Variants of an antibody Fv against a CENP-V/GFA domain-containing protein

Our starting design was an antibody Fv, modelled with its heavy chain over an exposed loop of the target and its light chain against the neighbouring strands. The target was a CENP-V/GFA domain-containing protein from Gammaproteobacteria. Every structure and outcome here came from computation, and no affinity was measured.

Target: MIKGRCECKRVQYRIDGDIRDFSHCHCSQCRRLHGAAFASFAGVRRADFSYDSGESDLKCYASSPTHGRVFCGHCGSNILVELQAEPDELYLAMGTIEGDPALPEGYHIFVDSKAPWHSINDSLFQYPAEPDED

Starting design: VH: QVQLVQSGAEVKKPGASVKVSCKASGYTLTDDLINWMRQAPGQGLEWMGWIDALYRSIKYADKFQGRVTFTLDTSISTAYMELSRLRSDDTAVYYCARDYIEGDIWESYWGQGTLVTVSS VL: DVVMTQSPLSLPVTLGQPASISCRSSQSSPLISGPNFFHWYLQKPGQSPQLLIYKVSDRASGVPDRFSGSGSGTDFTLKISRVEAEDVGVYYCMQPYQIPYTFGQGTKLEIK

Structure prediction before any mutation:
């Protein structure tokens, strides 16, 4: 069982299941919304996710017609992203996850939009945009 | 100001293909979602899929999977929908629609429609 | 697929009177992201559809305040407080929270 929280601890959640996906997104929206060179996400099934507290403190921002971004309304911590095309999946902001959970091998997405002042120095696979589905 | 101008009406025989263009004016198609819909004569609206320029993602409704292709040429701000192996029940007006969000406001602008008639 | 069921399908209304259109989805949105993504479109005679209401209750740019949307879960309503001649057309509800996106059958509003 994996736990996570926002900075102010009002929002607390748990994952009763595995992290199924681990990615570093370099798209311009993720860079701006997270204030960072990239944003790291843990993919989990919606069915495995639950809030322990603070659900009423959440706010949502529709960053596009296809993406909803959920954050703590008190402290501003990014909690997760929802995709309309994948309603059974949640993409958790890795920075809110506590401890050192087991992760699949990570990869980078939207590397074509990478910040020009950042260099990727790991050996993880890099996709120009989203991974190909073939 | 913001317009989507679609290509003109087409008459096709069963088994042929059609390619409908959707040209944006007043902006560049770099961060937009383009939805494709159709409307058969006297009937309601049917979603065919979308191409998302921001996330470089394409989704097709299952009904059209394998027959439809969406493409985007950002250099001329034009989206394309190609439907192959046409049947008489593909006769419809085909619409493109640009969807985007600015602030908290959702904008949705539709092209004028392209009538595609499939007759033997 | 999510089935959107509109009622009524034909709506004759006297000018200046209120109108109400119901839409029920076969399932509710699982998304946490704010209110349900649920939209209303108007297709006036001979025109392309235009966005009227988005996110259940928010009016699109240029839409008069006599139009209002409400609802939650699976039940949604569009109301016109006083029908005007330019309101004639076919109204569609639409859900974009699950692929494939689906529309209601349409409600034809006419002045009687």
């Amino acid at each position: 069982m994996i736990k996570g929280r926002c900075e102010c601890k009002r929002v607390q959640y748990r994952i009763d299941g595995d992290i199924r996906d681990f990615s570093h997104c370099h798209c311009s929206q993720c860079r701006r919304l997270h204030g960072a060179a990239f944003a790291s996400f843990a993919g989990v099934r919606r069915a495995d996710f639950s809030y322990d507290s603070g659900e009423s403190d959440l706010k949502c921002y529709a960053s596009s017609p296809t993406h909803g971004r959920v954050f703590c309304g008190h402290c501003g911590s990014n909690i997760l992203v929802e995709l309309q095309a994948e309603p059974d999946e949640l993409y958790l902001a890795m920075g809110t996850i506590e401890g050192d959970p087991a992760l699949p091998e990570g990869y980078h997405i939207f590397v074509d939009s990478k910040a020009p002042w950042h260099s990727i120095n790991d050996s993880l696979f890099q996709y120009p945009a989203e991974p190909d589905e073939d | 100001q913001v317009q989507l101008v679609q290509s003109g009406a087409e008459v096709k025989k069963p088994g042929a293909s059609v390619k409908v263009s959707c040209k944006a004016s007043g902006y560049t198609l770099t961060d937009d979602l383009i939805n494709w819909m159709r409307q058969a004569p006297g009937q309601g609206l049917e979603w065919m899929g979308w191409i998302d320029a921001l996330y470089r993602s394409i989704k097709y409704a299952d009904k059209f999977q394998g027959r439809v292709t969406f493409t985007l040429d950002t250099s001329i701000s034009t989206a394309y929908m190609e439907l192959s192996r046409l049947r008489s029940d593909d006769t419809a007006v085909y619409y493109c629609a640009r969807d985007y969000i600015e602030g908290d406001i959702w904008e949705s602008y539709w092209g004028q429609g392209t009538l595609v008639t499939v007759s033997s | 697929d999510v089935v959107m069921t509109q009622s009524p399908l034909s709506l004759p209304v006297t000018l200046g009177q209120p109108a109400s259109i119901s839409c029920r989805s076969s399932q509710s949105s699982p998304l946490i992201s704010g209110p349900n993504f649920f939209h209303w479109y108007l297709q006036k005679p001979g025109q392309s559809p235009q966005l009227l209401i988005y996110k259940v209750s928010d009016r699109a740019s240029g839409v008069p305040d006599r139009f209002s949307g409400s609802g939650s879960g699976t039940d949604f309503t569009l109301k016109i407080s006083r029908v005007e001649a330019e309101d004639v057309g076919v109204y569609y509800c639409m859900q974009p929270y699950q692929i494939p996106y689906t529309f209601g059958q349409g409600t034809k509003l006419e002045i009687k």

H: and L: mark the binder's heavy and light chains, and residues without a prefix belong to the target. Numbering is sequential along each chain and follows no antibody scheme.

In the starting model, H:Leu33, H:Asp99, H:Ile101 and H:Trp106 gathered around Pro65 in that loop, while H:Asp52 hydrogen-bonded to Thr66. To one side, H:Tyr55 reached Gln29 and H:Arg56 formed a salt bridge with Asp112. CDR-L1 lay against the strand residues Cys60, Ala62, Val70 and Glu82, and CDR-L3 met Gln84 and Ala85.

1. After H:L33K + H:Y55N + H:Y100W, predicted binding was greatly reduced. H:Leu33 had rested on Pro65 and Thr66, H:Tyr55 had bonded to Gln29 and leaned on His67 and Phe110, and H:Tyr100 had only grazed Pro65. The mutant could not be placed reliably, and no single mutation could be blamed.

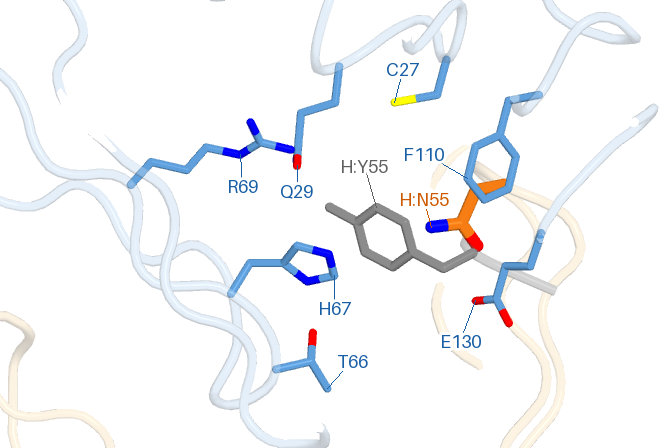
H:Y55N is shown near Gln29, His67 and Phe110, with the old side chain gray, the new one orange and target residues blue. These views use one predicted model apiece and draw its polar contacts as dashes; the text counts only contacts that most of the models share.

2. With H:D99V introduced, the computed verdict was impaired binding. H:Asp99, in CDR-H3, had sat against Pro65, and valine yielded no dependable model of the complex. Perhaps the position needed a polar side chain, but the contacts could not establish that.

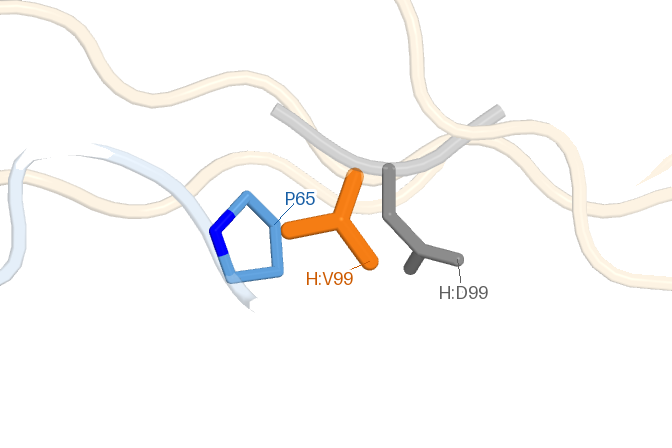
H:D99V is shown beside Pro65.

3. The H:Y55R + L:I32N mutant was predicted to bind far less tightly than the parent sequence, still the starting design. Its placement was uncertain. The mutations removed both the aromatic ring beside His67 and Phe110 and the CDR-L1 isoleucine lying on Tyr51, Val70 and Glu82, so lost nonpolar packing at either site was a plausible cause.

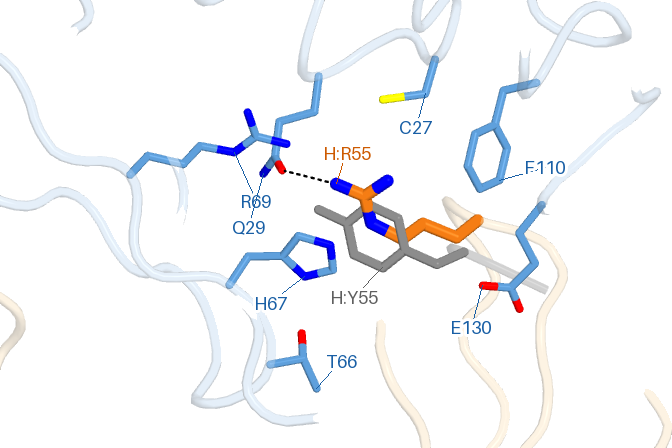
H:Y55R is shown with Gln29, His67, Arg69 and Phe110.

4. In the prediction, L:L31F + L:S33A + L:Y97F seemed to bind about as strongly as the parent sequence, which was kept. L:Phe31 extended leucine's contact with Glu82 to Leu83 and Gln84. However, L:Ala33 lost serine's hydrogen bonds to Glu82, and L:Phe37 left Ala62. Either ring at L:97 merely brushed Gln84. Gains and losses may have cancelled.

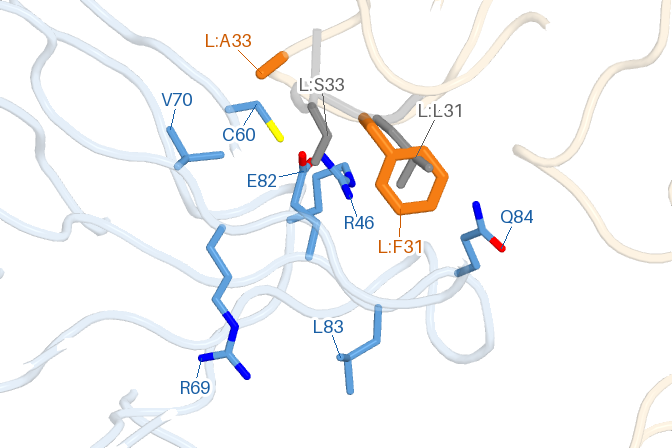
L:L31F and L:S33A are shown with Cys60, Glu82, Leu83 and Gln84.

5. Predicted binding after H:Y55H + L:N36L improved, and this mutant became the parent sequence. In CDR-H2, H:His55 kept His67 but gave up Gln29 and Phe110. In CDR-L1, where L:Asn36 had made no lasting contact, leucine settled onto Cys60, Tyr61 and Ala62, while L:Ser33 and L:Phe37 gained Gly68. Covering that strand with a nonpolar side chain looked the likelier benefit, though this pair alone could not prove it.

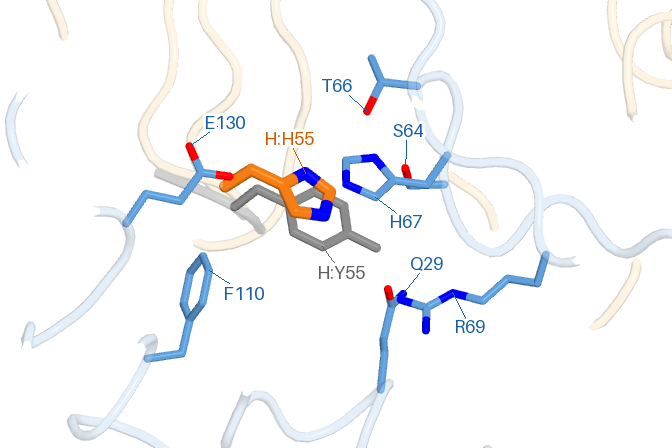
H:Y55H is shown with Gln29, His67 and Phe110.

6. With H:D99L + L:F37G, the prediction was weaker binding. H:Leu99 still met Pro65, but L:Gly37 lost the ring's contacts with Ala62, Pro65, Gly68 and Gln84. L:Leu31 and L:Leu36 also shed contacts, although H:Trp106 gained Ala62. Removing the ring probably left a hollow, but its effect was not isolated.

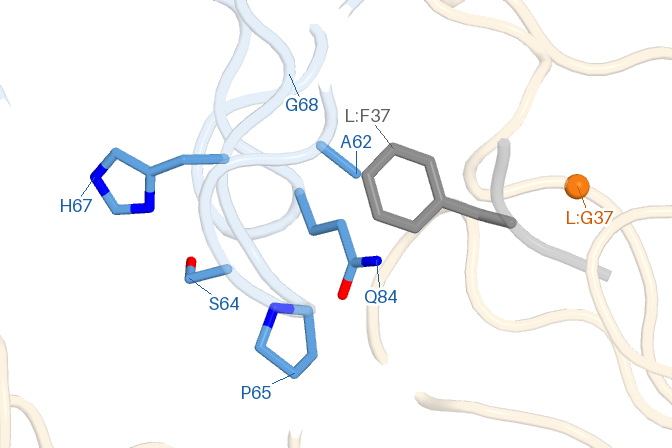
L:F37G is shown with Ala62, Pro65, Gly68 and Gln84.

7. The L:I32P complex was computed to be less tight than that of the parent sequence. Isoleucine had touched Tyr51, Val70, Leu80 and Glu82, whereas proline touched only Glu82 and lost the backbone hydrogen bond to it. The bonds from L:Pro96 and L:Tyr101 to Gln84 went too. Proline's short reach and missing amide hydrogen may both have mattered.

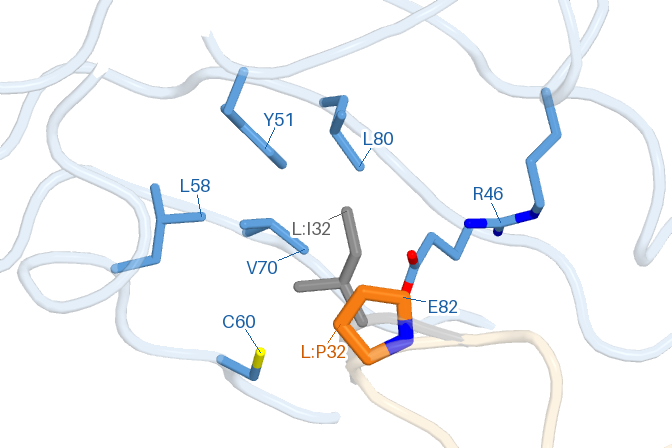
L:I32P is shown with Tyr51, Val70, Leu80 and Glu82.

8. As modelled, H:H55Y + L:S33A + L:F37Y seemed to bind less strongly than the parent sequence. H:Tyr55 bonded to Gln29 and Arg69 and regained Phe110. L:Ala33 kept the backbone bond to Glu82 but lacked the hydroxyl for the side-chain bond, and L:Tyr37 only skimmed the surface that phenylalanine had covered. The light-chain losses apparently outweighed any gain.

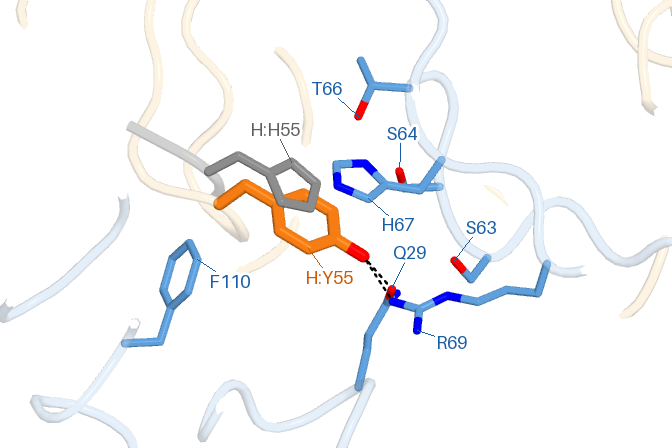
H:H55Y is shown with Gln29, His67, Arg69 and Phe110.

9. After L:L36Y + L:I99F, predicted binding fell. L:Tyr36 held Cys60 but lost Tyr61 and Ala62, while L:Phe99, in CDR-L3, added Gln84 to the existing Ala85 contact. The long, flat tyrosine may have fitted the strand less well than leucine, though either mutation could have been responsible.

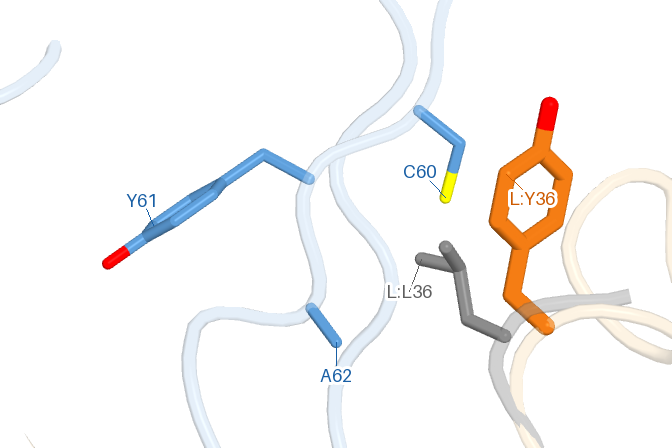
L:L36Y is shown with Cys60, Tyr61 and Ala62.

10. With H:E107K introduced, the computed verdict was improvement, and the mutation was carried forward. Neither residue at this CDR-H3 position made a persistent target contact, and Gln84 actually lost its contact with L:Leu31 and its hydrogen bond to L:Tyr101. The contacts therefore did not explain the gain. A positive charge might have suited this acidic target at a distance.

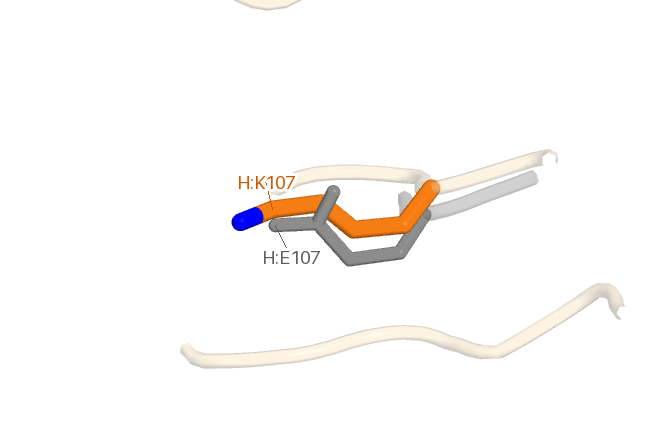
H:E107K is shown with no target residue near enough to draw.

11. The H:I101L mutant was predicted to bind about as tightly as the parent sequence and was not retained. Leucine in this CDR-H3 position kept Ala62 and Ser64 but lost Pro65, while L:Tyr101 came against Gln84. An aliphatic side chain of the same size appeared acceptable.

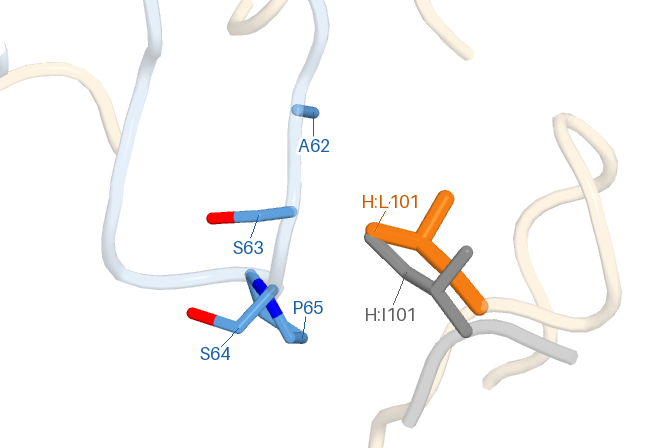
H:I101L is shown with Ala62, Ser64 and Pro65.

12. In the model, H:I101F seemed to bind far less strongly than the parent sequence. Like isoleucine, phenylalanine met Ala62, Ser64 and Pro65. Elsewhere, L:Tyr101 regained its bond to Gln84, while H:Trp50 lost Ala85 and L:Gln98 lost Pro87. The bulkier ring may have shifted the Fv, but these modest changes hardly explained so large a drop.

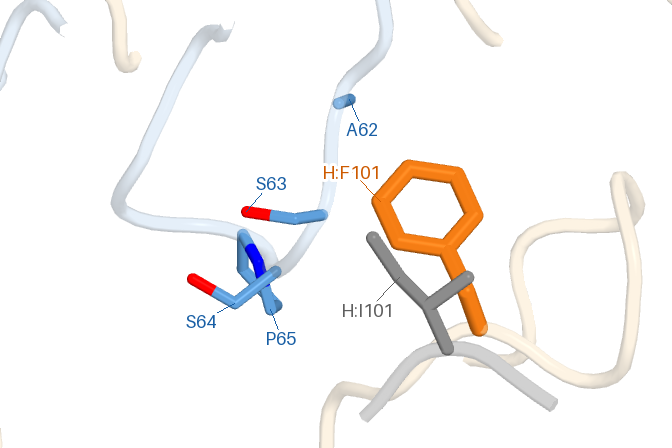
H:I101F is shown with Ala62, Ser64 and Pro65.

13. Predicted binding after H:H55Y + L:L31G + L:P96G improved, giving a new parent sequence. H:Tyr55 bonded to Gln29 and added Ser64 and Phe110 to its His67 contact. L:Gly96 made a backbone hydrogen bond to Gln84, which proline had by then only grazed. L:Gly31 surrendered leucine's packing against Glu82 and Pro87, and the L:Ile32 side chain traded Leu80 and Glu82 for Leu58 and Cys60. H:Lys59 lost a salt bridge to Glu133. The larger ring and a more flexible CDR-L3 may each have helped.

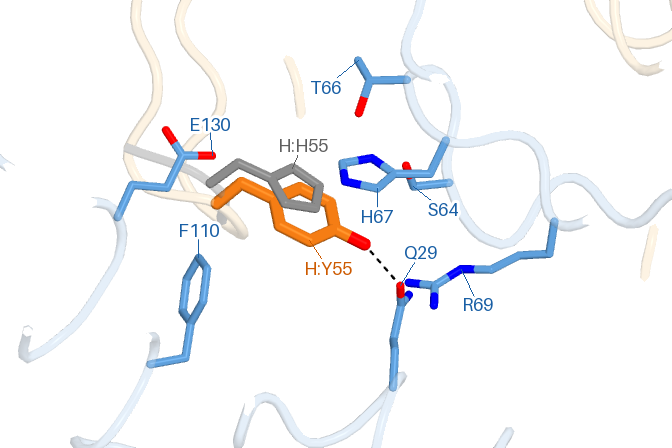
H:H55Y is shown with Gln29, Ser64, His67 and Phe110.

14. With L:Y97F + L:Y101P, the prediction was essentially no change, and the parent sequence stayed. Position L:97 remained at the fringe of Gln84. L:Pro101 lost tyrosine's hydrogen bond and packing with Gln84, while L:Phe37 gained Thr66 and His67. Either those gains compensated, or the tyrosine had contributed little.

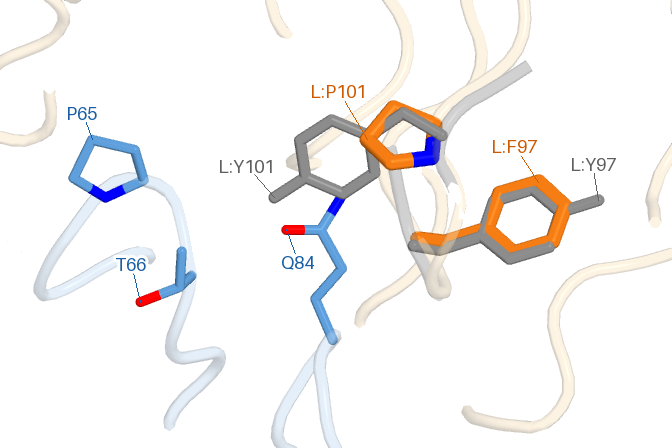
L:Y97F and L:Y101P are shown with Pro65, Thr66 and Gln84.

15. The L:G31L complex was computed to be about as tight as that of the parent sequence, so glycine stayed. Leucine recovered Glu82 and Pro87, L:Ile32 returned from Leu58 and Cys60 to Leu80 and Glu82, and L:Pro30 lost its packing against Arg46. Both arrangements seemed workable, suggesting that mutant 13 owed its gain to H:H55Y, L:P96G or both.

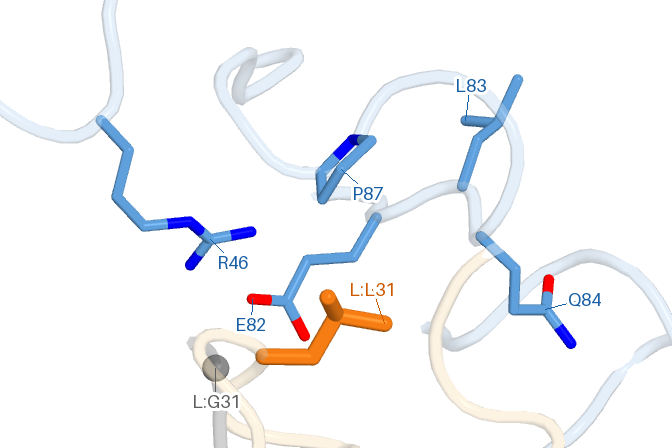
L:G31L is shown with Arg46, Glu82 and Pro87.

16. By prediction, L:L36N seemed to bind less strongly than the parent sequence. Asparagine kept Ala62 but lost Cys60 and Tyr61, and L:Ile32 also slipped off Cys60. This reversal isolated the leucine from mutant 5 and supported the idea that this strand preferred an aliphatic partner.

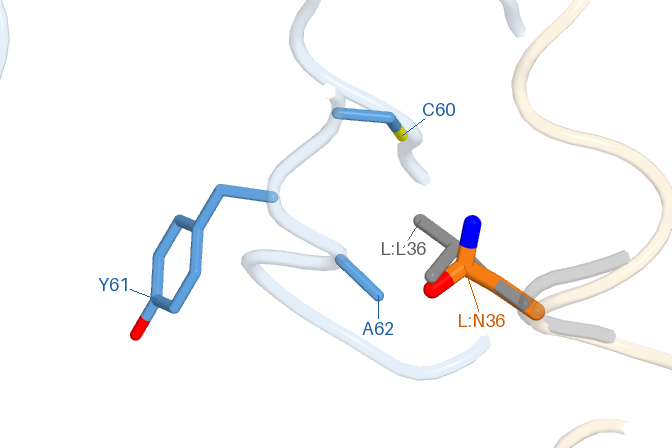
L:L36N is shown with Cys60, Tyr61 and Ala62.

The best design overall was mutant 13, which differed from the start by H:E107K + L:L31G + L:N36L + L:P96G. It was predicted to bind far better than the starting design, with moderate confidence in the modelled interface.

Final design: VH: QVQLVQSGAEVKKPGASVKVSCKASGYTLTDDLINWMRQAPGQGLEWMGWIDALYRSIKYADKFQGRVTFTLDTSISTAYMELSRLRSDDTAVYYCARDYIEGDIWKSYWGQGTLVTVSS VL: DVVMTQSPLSLPVTLGQPASISCRSSQSSPGISGPLFFHWYLQKPGQSPQLLIYKVSDRASGVPDRFSGSGSGTDFTLKISRVEAEDVGVYYCMQGYQIPYTFGQGTKLEIK

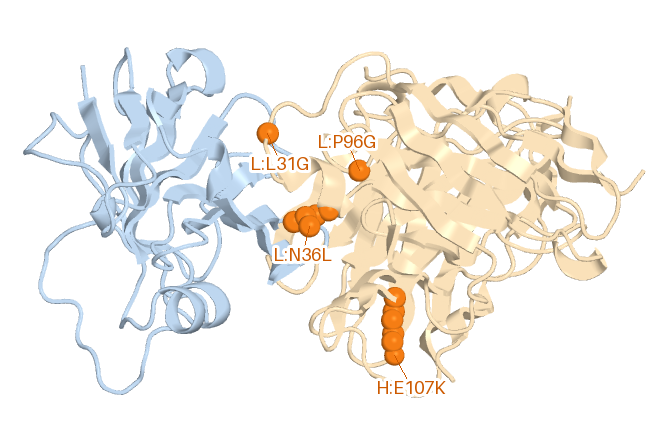
The whole final complex is shown with the target pale blue, the binder pale orange and the side chains that differ from the start as orange spheres.

So what did this target want? Along its strands, the predictions favored nonpolar cover from CDR-L1: leucine at L:36 over Cys60 to Ala62, and isoleucine at L:32 with its backbone bonded to Glu82. Beside the Pro65 loop they favored aspartate at H:99 and isoleucine or leucine at H:101, and away from direct contact, lysine over glutamate at H:107. On the weaker evidence of combined mutations, they also favored serine at L:33 for Glu82, phenylalanine at L:37, tyrosine at H:55 for Gln29 and Phe110, and glycine at L:96 for Gln84. Positions L:31, L:97 and L:101 tolerated the changes tried. The predictions argued against phenylalanine at H:101, valine at H:99, proline at L:32 and asparagine at L:36, and, less certainly, against removing the ring at L:37 or placing tyrosine at L:36 or L:37.